Mutating a minibinder against lumazine synthase

The target is 6,7-dimethyl-8-ribityllumazine synthase from Alphaproteobacteria, an enzyme of riboflavin biosynthesis.

Target sequence: MEKKILIINANYYQDISDRLVAGATNYLKENGIDYKVINVPGALEISSAINSIISNNTLNDNDIGFIAIGCVVRGETSHYDIVANESAAGLTQLSISKNIIVTNSILTVENKQQALDRSLDDTTNKGYHAAYACNLLLDIKNGKF

The site comprises the target's last helix, the tail after it and a neighboring strand. The binder is a helical protein of 63 residues.

Starting binder: SNFWADIYDPNLSRRENIRRLFEALKEEGAEEFAERVAEVLAEQLGDEDDAEWVEKAFEEIFQ

Predicted starting complex, target first:
Amino acid sequence: MEKKILIINANYYQDISDRLVAGATNYLKENGIDYKVINVPGALEISSAINSIISNNTLNDNDIGFIAIGCVVRGETSHYDIVANESAAGLTQLSISKNIIVTNSILTVENKQQALDRSLDDTTNKGYHAAYACNLLLDIKNGKF
Amino acid sequence: SNFWADIYDPNLSRRENIRRLFEALKEEGAEEFAERVAEVLAEQLGDEDDAEWVEKAFEEIFQ
């Protein structure tokens, strides 16, 4: 089995996260890449979910990649600054300490309209681009270029 | 095998490791691929100073 990408979807803002997941899966389908969507309640849970998956599996990590999806909106998300910063820091720590490909499509926005604008049904969709990035970074890891 | 593992040095900064990646890709003749990598890294780092640095490093190595 070649590449497999696990989409870790924080679906607190389900209308936005559904759009981002669709963008990511559109890219993956276009490129024949196997994937699975795993839902978590919020952005803070993404890094711990990834760590649990890695710890509980004997995966060949050269072919496994992760896409982090979510949305954090200022004024609607309690402790916005903490959630935005800690979810990003958790992903960075996983990438560095575990040599794991994780690309980020967690939107951190001032209002819901910004999130809608970044989750359009086209290639500007941030989920689509995160899948593209994940695929590219897996190619680096495996020397496929 | 793991191409990145042969390049990455944990004693060096993130920026120095990215430069080493671009240099290795240049030695492989993979300029088009490296350009796409530069675009992806610039977006994924999330910091405008790092993004600008990545773009400059690509230009310095591949011009």
């Amino acid at each position: 089995m070649e590449k497999k990408i696990l989409i870790i979807n924080a679906n607190y803002y389900q209308d936005i996260s559904d759009r981002l997941v669709a963008g990511a899966t559109n890219y993956l389908k276009e490129n024949g890449i196997d994937y699975k969507v795993i839902n978590v309640p919020g952005a803070l849970e993404i890094s711990s979910a990834i760590n649990s998956i890695i710890s509980n599996n004997t995966l060949n990590d050269n072919d496994i990649g992760f896409i982090a999806i979510g949305c954090v909106v200022r004024g609607e998300t309690s402790h916005y600054d903490i959630v935005a910063n800690e979810s990003a820091a958790g992903l960075t720590q996983l990438s560095i300490s575990k040599n794991i490909i994780v690309t980020n499509s967690i939107l951190t926005v001032e209002n819901k309209q910004q999130a809608l604008d970044r989750s359009l049904d086209d290639t500007t969709n941030k989920g689509y681009h995160a899948a593209y990035a994940c695929n590219l970074l897996l190619d680096i890891k495996n020397g496929k270029f | 095998s793991n191409f990145w593992a042969d390049i990455y040095d944990p004693n060096l900064s993130r920026r120095e490791n990215i430069r080493r990646l671009f240099e290795a890709l240049k030695e492989e003749g993979a300029e088009e691929f490296a350009e796409r990598v530069a675009e992806v890294l610039a977006e994924q780092l999330g910091d405008e100073d790092d993004a600008e640095w990545v773009e400059k490093a690509f230009e310095e190595i591949f011009q």

No experiments underlie these structures or outcomes; all are predictions. Each mutant is made from and compared with the baseline, the best design so far. Mutations always refer to the binder.

Problem: What does Glu43Trp, in helix 3, do?

Solution: It is predicted to be neutral. Glutamate forms a salt bridge with target Lys126 and a hydrogen bond with His129. Tryptophan instead lies against both and Ala130, so packing may compensate for the lost polar bonds. The baseline stands.

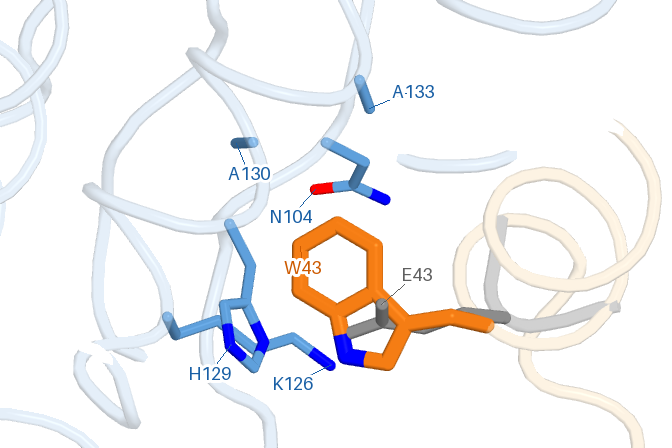
Glu43Trp near target Lys126, His129 and Ala130, with the old side chain gray, the new one orange and target residues blue. Here and below, any dashes link polar atoms that lie close in one sampled model; the text goes by what most predictions agree on, which may be fewer bonds.

Problem: How does Leu25Arg, in helix 2, fare?

Solution: The calculation strongly disfavors it. Leucine rests against target Phe145, whereas the mutant has no reliable docked structure. A charge probably suits this nonpolar spot poorly.

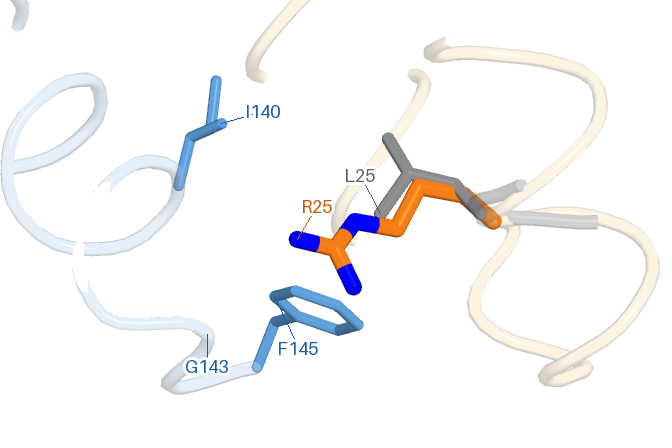
Leu25Arg overlaid on the earlier pose, near target Ile140 and Phe145.

Problem: What about Leu25Phe?

Solution: It is predicted to be neutral. The ring keeps leucine's contact with target Phe145 and reaches Ile140, while binder Glu43 stops packing against His129. Either hydrophobic residue seems adequate, and leucine stays.

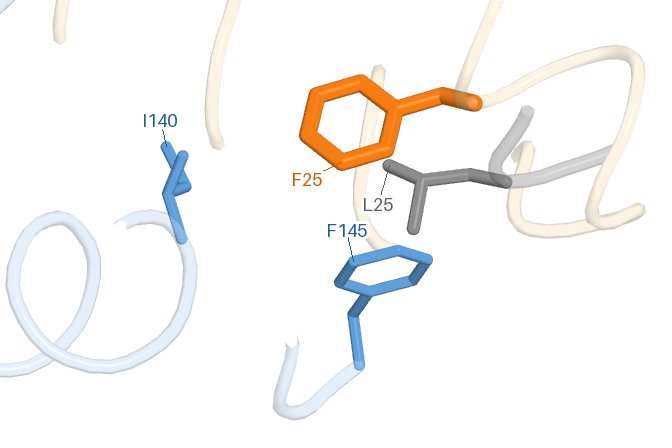
Leu25Phe beside target Ile140 and Phe145.

Problem: What follows from Val40Phe, in helix 3?

Solution: It is predicted to be deleterious. Valine nestles among target Tyr132, Ala133, Leu136 and Leu137. With phenylalanine the binder cannot be placed confidently, suggesting too little room for a ring.

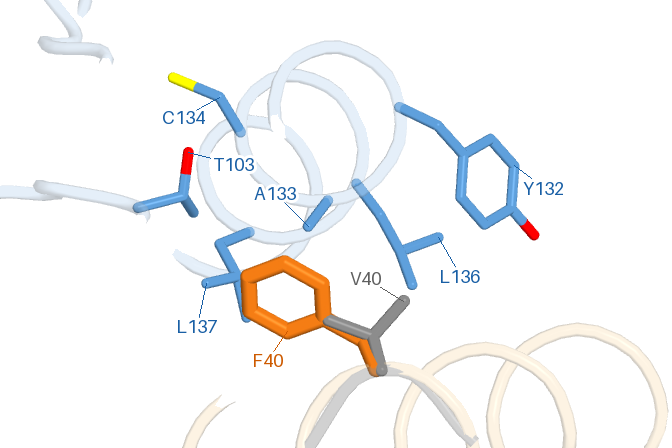
Val40Phe superimposed on the earlier pose, near target Tyr132, Ala133, Leu136 and Leu137.

Problem: How does Glu35Arg, also in helix 3, compare?

Solution: The calculation is indifferent. Neither side chain touches the target consistently, which probably explains why reversing the charge matters little. Glutamate stays.

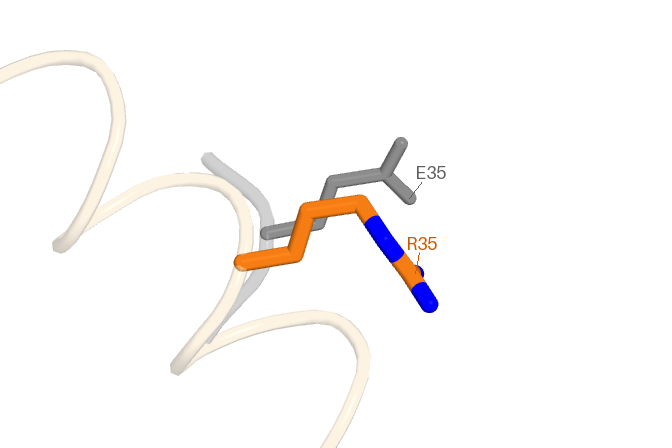
Glu35Arg, with no target residue close enough to draw.

Problem: What is the effect of Val40Lys?

Solution: It is strongly disfavored by the calculation. Valine's snug placement gives way to an uncertain pose. Lysine would bring length and charge into a hydrophobic patch; together with the phenylalanine result, this points to a need for something compact and nonpolar.

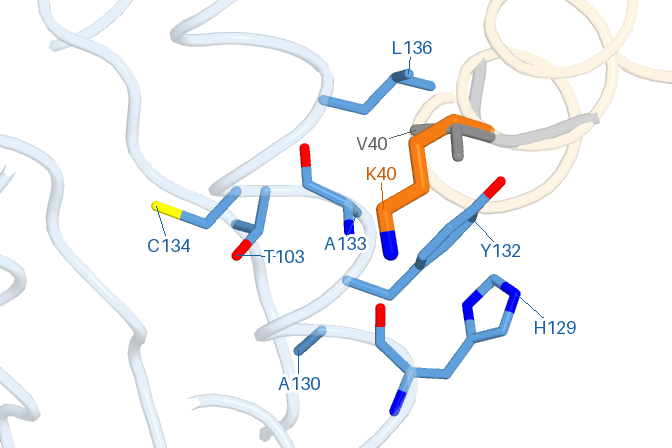
Val40Lys overlaid on the earlier pose, near target Tyr132, Ala133 and Leu136.

Problem: How does Phe33Trp, in helix 3, perform?

Solution: It is predicted to be strongly beneficial and becomes the baseline. Both rings contact target Leu136, Asp139, Ile140 and Phe145, but the larger indole may fill the space more fully. Elsewhere, binder Trp4 gains packing and a backbone hydrogen bond with target Lys141, while Glu43 loses its hydrogen bond to His129.

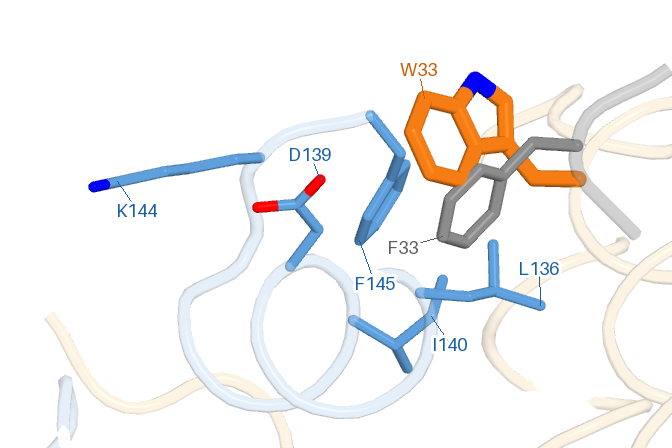
Phe33Trp among target Leu136, Asp139, Ile140, Lys144 and Phe145.

Problem: What happens with Phe3Tyr + Trp4Tyr + Ala24Met + Glu43Ala, spread over helices 1 to 3?

Solution: The set is predicted to be strongly deleterious. In the baseline, Phe3 packs against target Ile140, Gly143 and Phe145, both Phe3 and Trp4 bond to the Lys141 backbone, and Glu43 pairs with Lys126. Ala24 has no steady contact. The mutant yields no dependable pose, and no single mutation can be blamed.

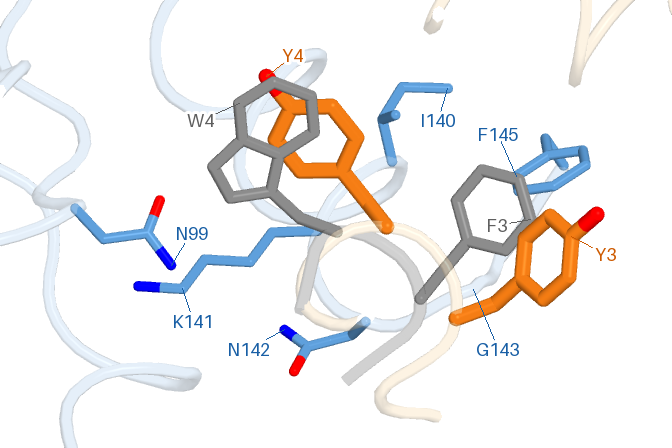
Phe3Tyr + Trp4Tyr near target Asn99, Ile140, Lys141 and Phe145.

Problem: What does Gln44Tyr, in helix 3, do?

Solution: The calculation strongly disfavors it. Glutamine touches target Thr103 and hydrogen-bonds to the Asn104 backbone. Tyrosine loses that bond, though it spreads onto His129, Ala130 and Ala133 and hydrogen-bonds to His129 and the Ala130 backbone. Added contacts do not explain the decline; the original bond or glutamine's slimmer shape may matter more.

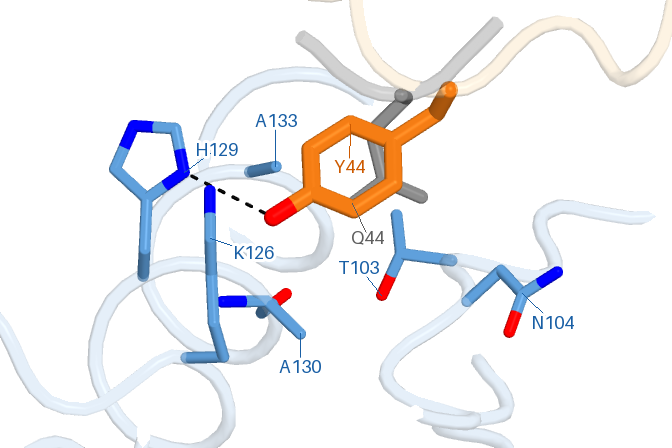
Gln44Tyr near target Thr103, Asn104, His129, Ala130 and Ala133.

Problem: How does Val37Leu, in helix 3, fare?

Solution: It is favored by the calculation and joins the baseline. Valine touches target Leu136 and Ile140, leucine only Ile140, so contacts do not account for the gain. Leucine's greater helix propensity may contribute.

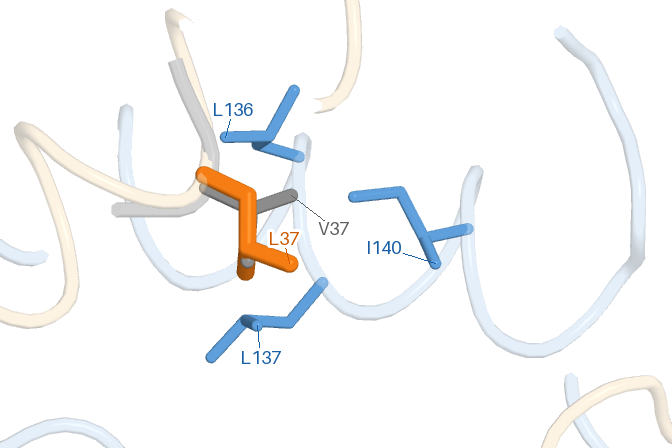
Val37Leu beside target Leu136, Leu137 and Ile140.

Problem: What results from Leu21Gln, in helix 2?

Solution: It is predicted to be deleterious. Leucine only grazes target Ile140, and glutamine makes no lasting contact. So small a loss hints that the polar side chain also disturbs the binder's own packing.

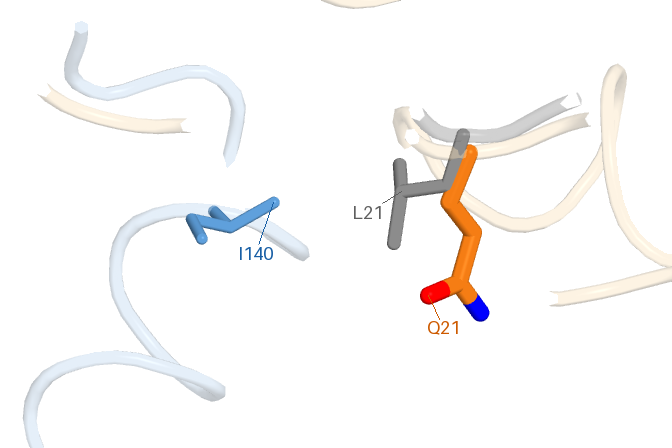
Leu21Gln near target Ile140.

Problem: How does Glu28Lys, in helix 2, compare?

Solution: It is predicted to be neutral and is not kept. Both residues lean on target Phe145, probably through their carbon chains, leaving the charge unimportant.

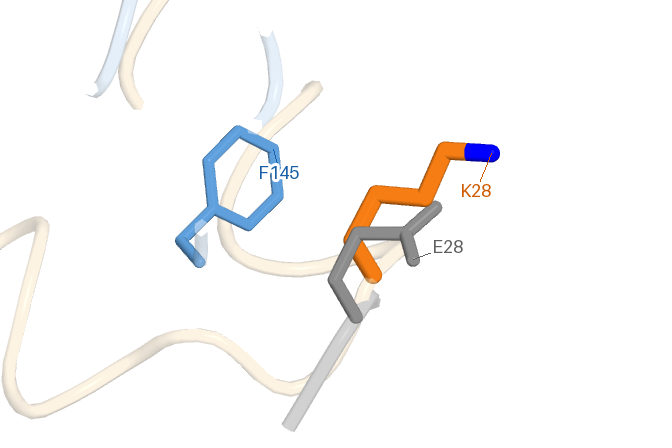
Glu28Lys beside target Phe145.

Problem: What about Phe3Trp + Arg36Glu + Leu37Ala + Asp50Leu, in helices 1, 3 and 4?

Solution: The calculation strongly disfavors the combination. It alters Phe3 and Leu37, which meet target Ile140, and Arg36, which rests on Leu136; Asp50 has no regular contact. No trustworthy pose emerges. Disrupted hydrophobic packing is plausible, but the effects cannot be separated.

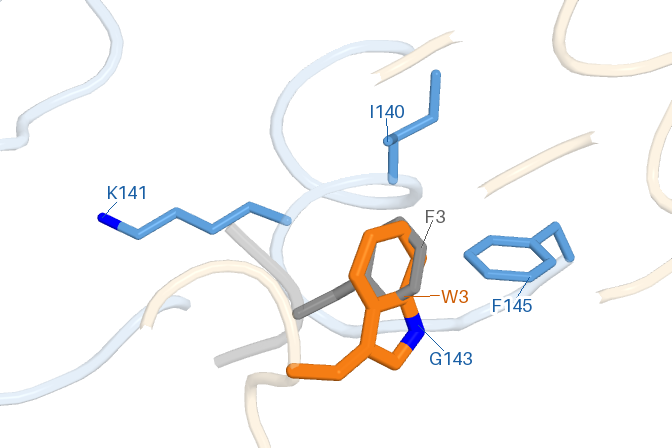
Phe3Trp laid onto the earlier pose, near target Ile140, Lys141 and Phe145.

Problem: What is the effect of Tyr8Asn + Ala30Gly, in loops, together with Arg36Leu + Glu43Gln, in helix 3?

Solution: The mutant is predicted to be strongly deleterious. Positions 8 and 36 still touch target Ile96 and Leu136, respectively, but Gly30 hardly reaches Phe145, and Gln43 lacks the bonds to Lys126 and His129. Binder Asn2 also loses Lys141, and Trp33 loses Ile140. These losses may add up, though the salt bridge was dispensable in Glu43Trp.

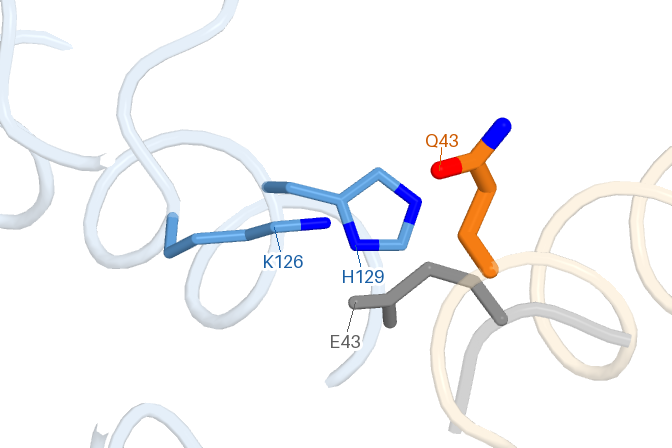
Glu43Gln beside target Lys126 and His129.

Problem: What does Trp33Phe do in the current baseline?

Solution: It is strongly disfavored by the calculation. Phenylalanine keeps target Leu136 and Phe145 but gives up tryptophan's contacts with Asp139, Ile140 and Lys144. The larger ring thus appears valuable with either valine or leucine at position 37.

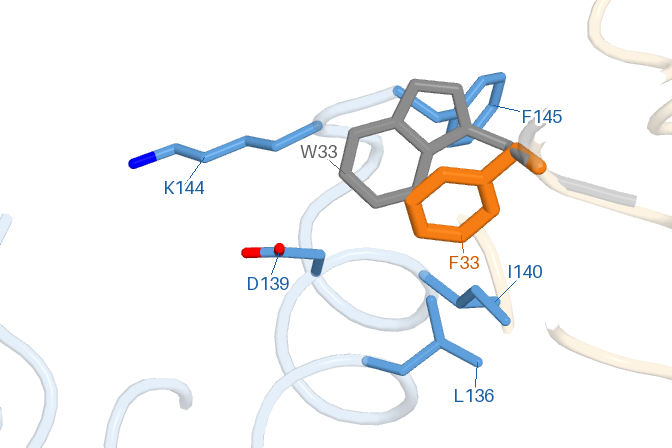
Trp33Phe among target Leu136, Asp139, Ile140, Lys144 and Phe145.

Problem: How does Phe3His + Trp33Tyr + Leu37Val + Gln44Val, in helices 1 and 3, perform?

Solution: It is predicted to be strongly deleterious, and its docking is uncertain. Three residues that contact target Ile140 change, as does the glutamine bonded to Asn104. Undoing both earlier gains probably contributes, although no mutation is isolated here.

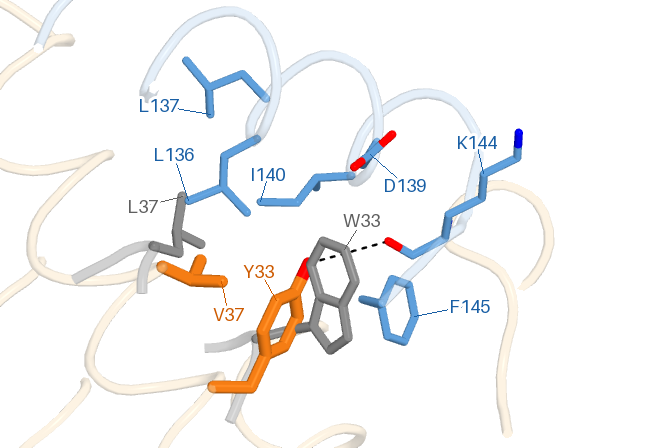
Trp33Tyr + Leu37Val near target Leu136, Ile140 and Phe145.

Problem: What follows from Trp4Leu + Glu28Lys + Glu39Asp + Glu55Arg, one in each helix?

Solution: The set is predicted to be beneficial and becomes the baseline. Leu4 keeps tryptophan's contact with target Lys141 but drops Ile101 and Leu137. Lys28, neutral alone, still touches Phe145, and positions 39 and 55 make no steady contact before or after. The contacts leave the gain unexplained, and no one mutation earns the credit.

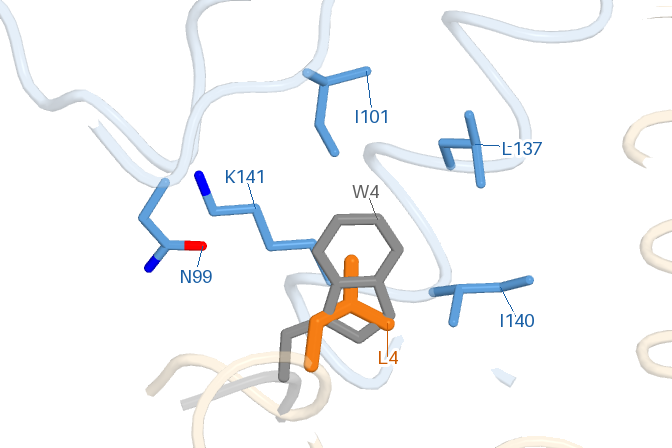
Trp4Leu near target Ile101, Leu137 and Lys141.

This last mutant is the best overall, strongly favored over the start and with a confidently predicted interface. It carries Trp4Leu + Glu28Lys + Phe33Trp + Val37Leu + Glu39Asp + Glu55Arg.

Final binder: SNFLADIYDPNLSRRENIRRLFEALKEKGAEEWAERLADVLAEQLGDEDDAEWVRKAFEEIFQ

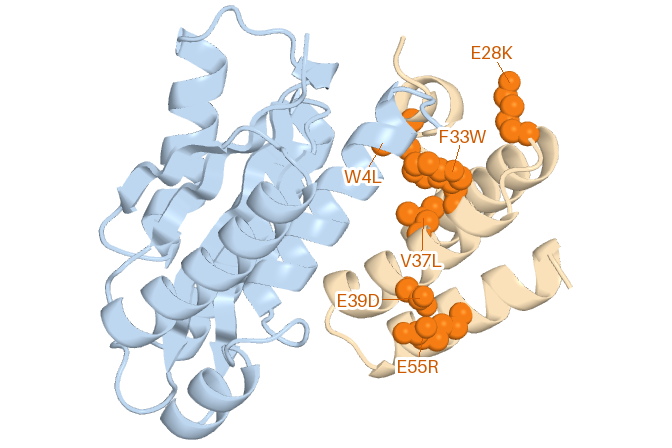
The final complex, with the target pale blue, the binder pale orange and side chains changed from the start as orange spheres.

The predictions favor a binder that covers target Leu136, Ile140 and Phe145 with well-fitted hydrophobic side chains: above all tryptophan at binder position 33, with leucine at 37, leucine or phenylalanine at 25, and compact valine at 40 beside target Ala133. Binder Phe3 adds packing and a backbone bond to target Lys141, though it is never varied alone. At the polar end, the predictions favor glutamine at 44, bonded to the target's Asn104 backbone, while 43 accepts glutamate or tryptophan and 28 and 35 tolerate either charge. They argue against arginine at 25, phenylalanine or lysine at 40, glutamine at 21, tyrosine at 44 and the smaller phenylalanine ring at 33.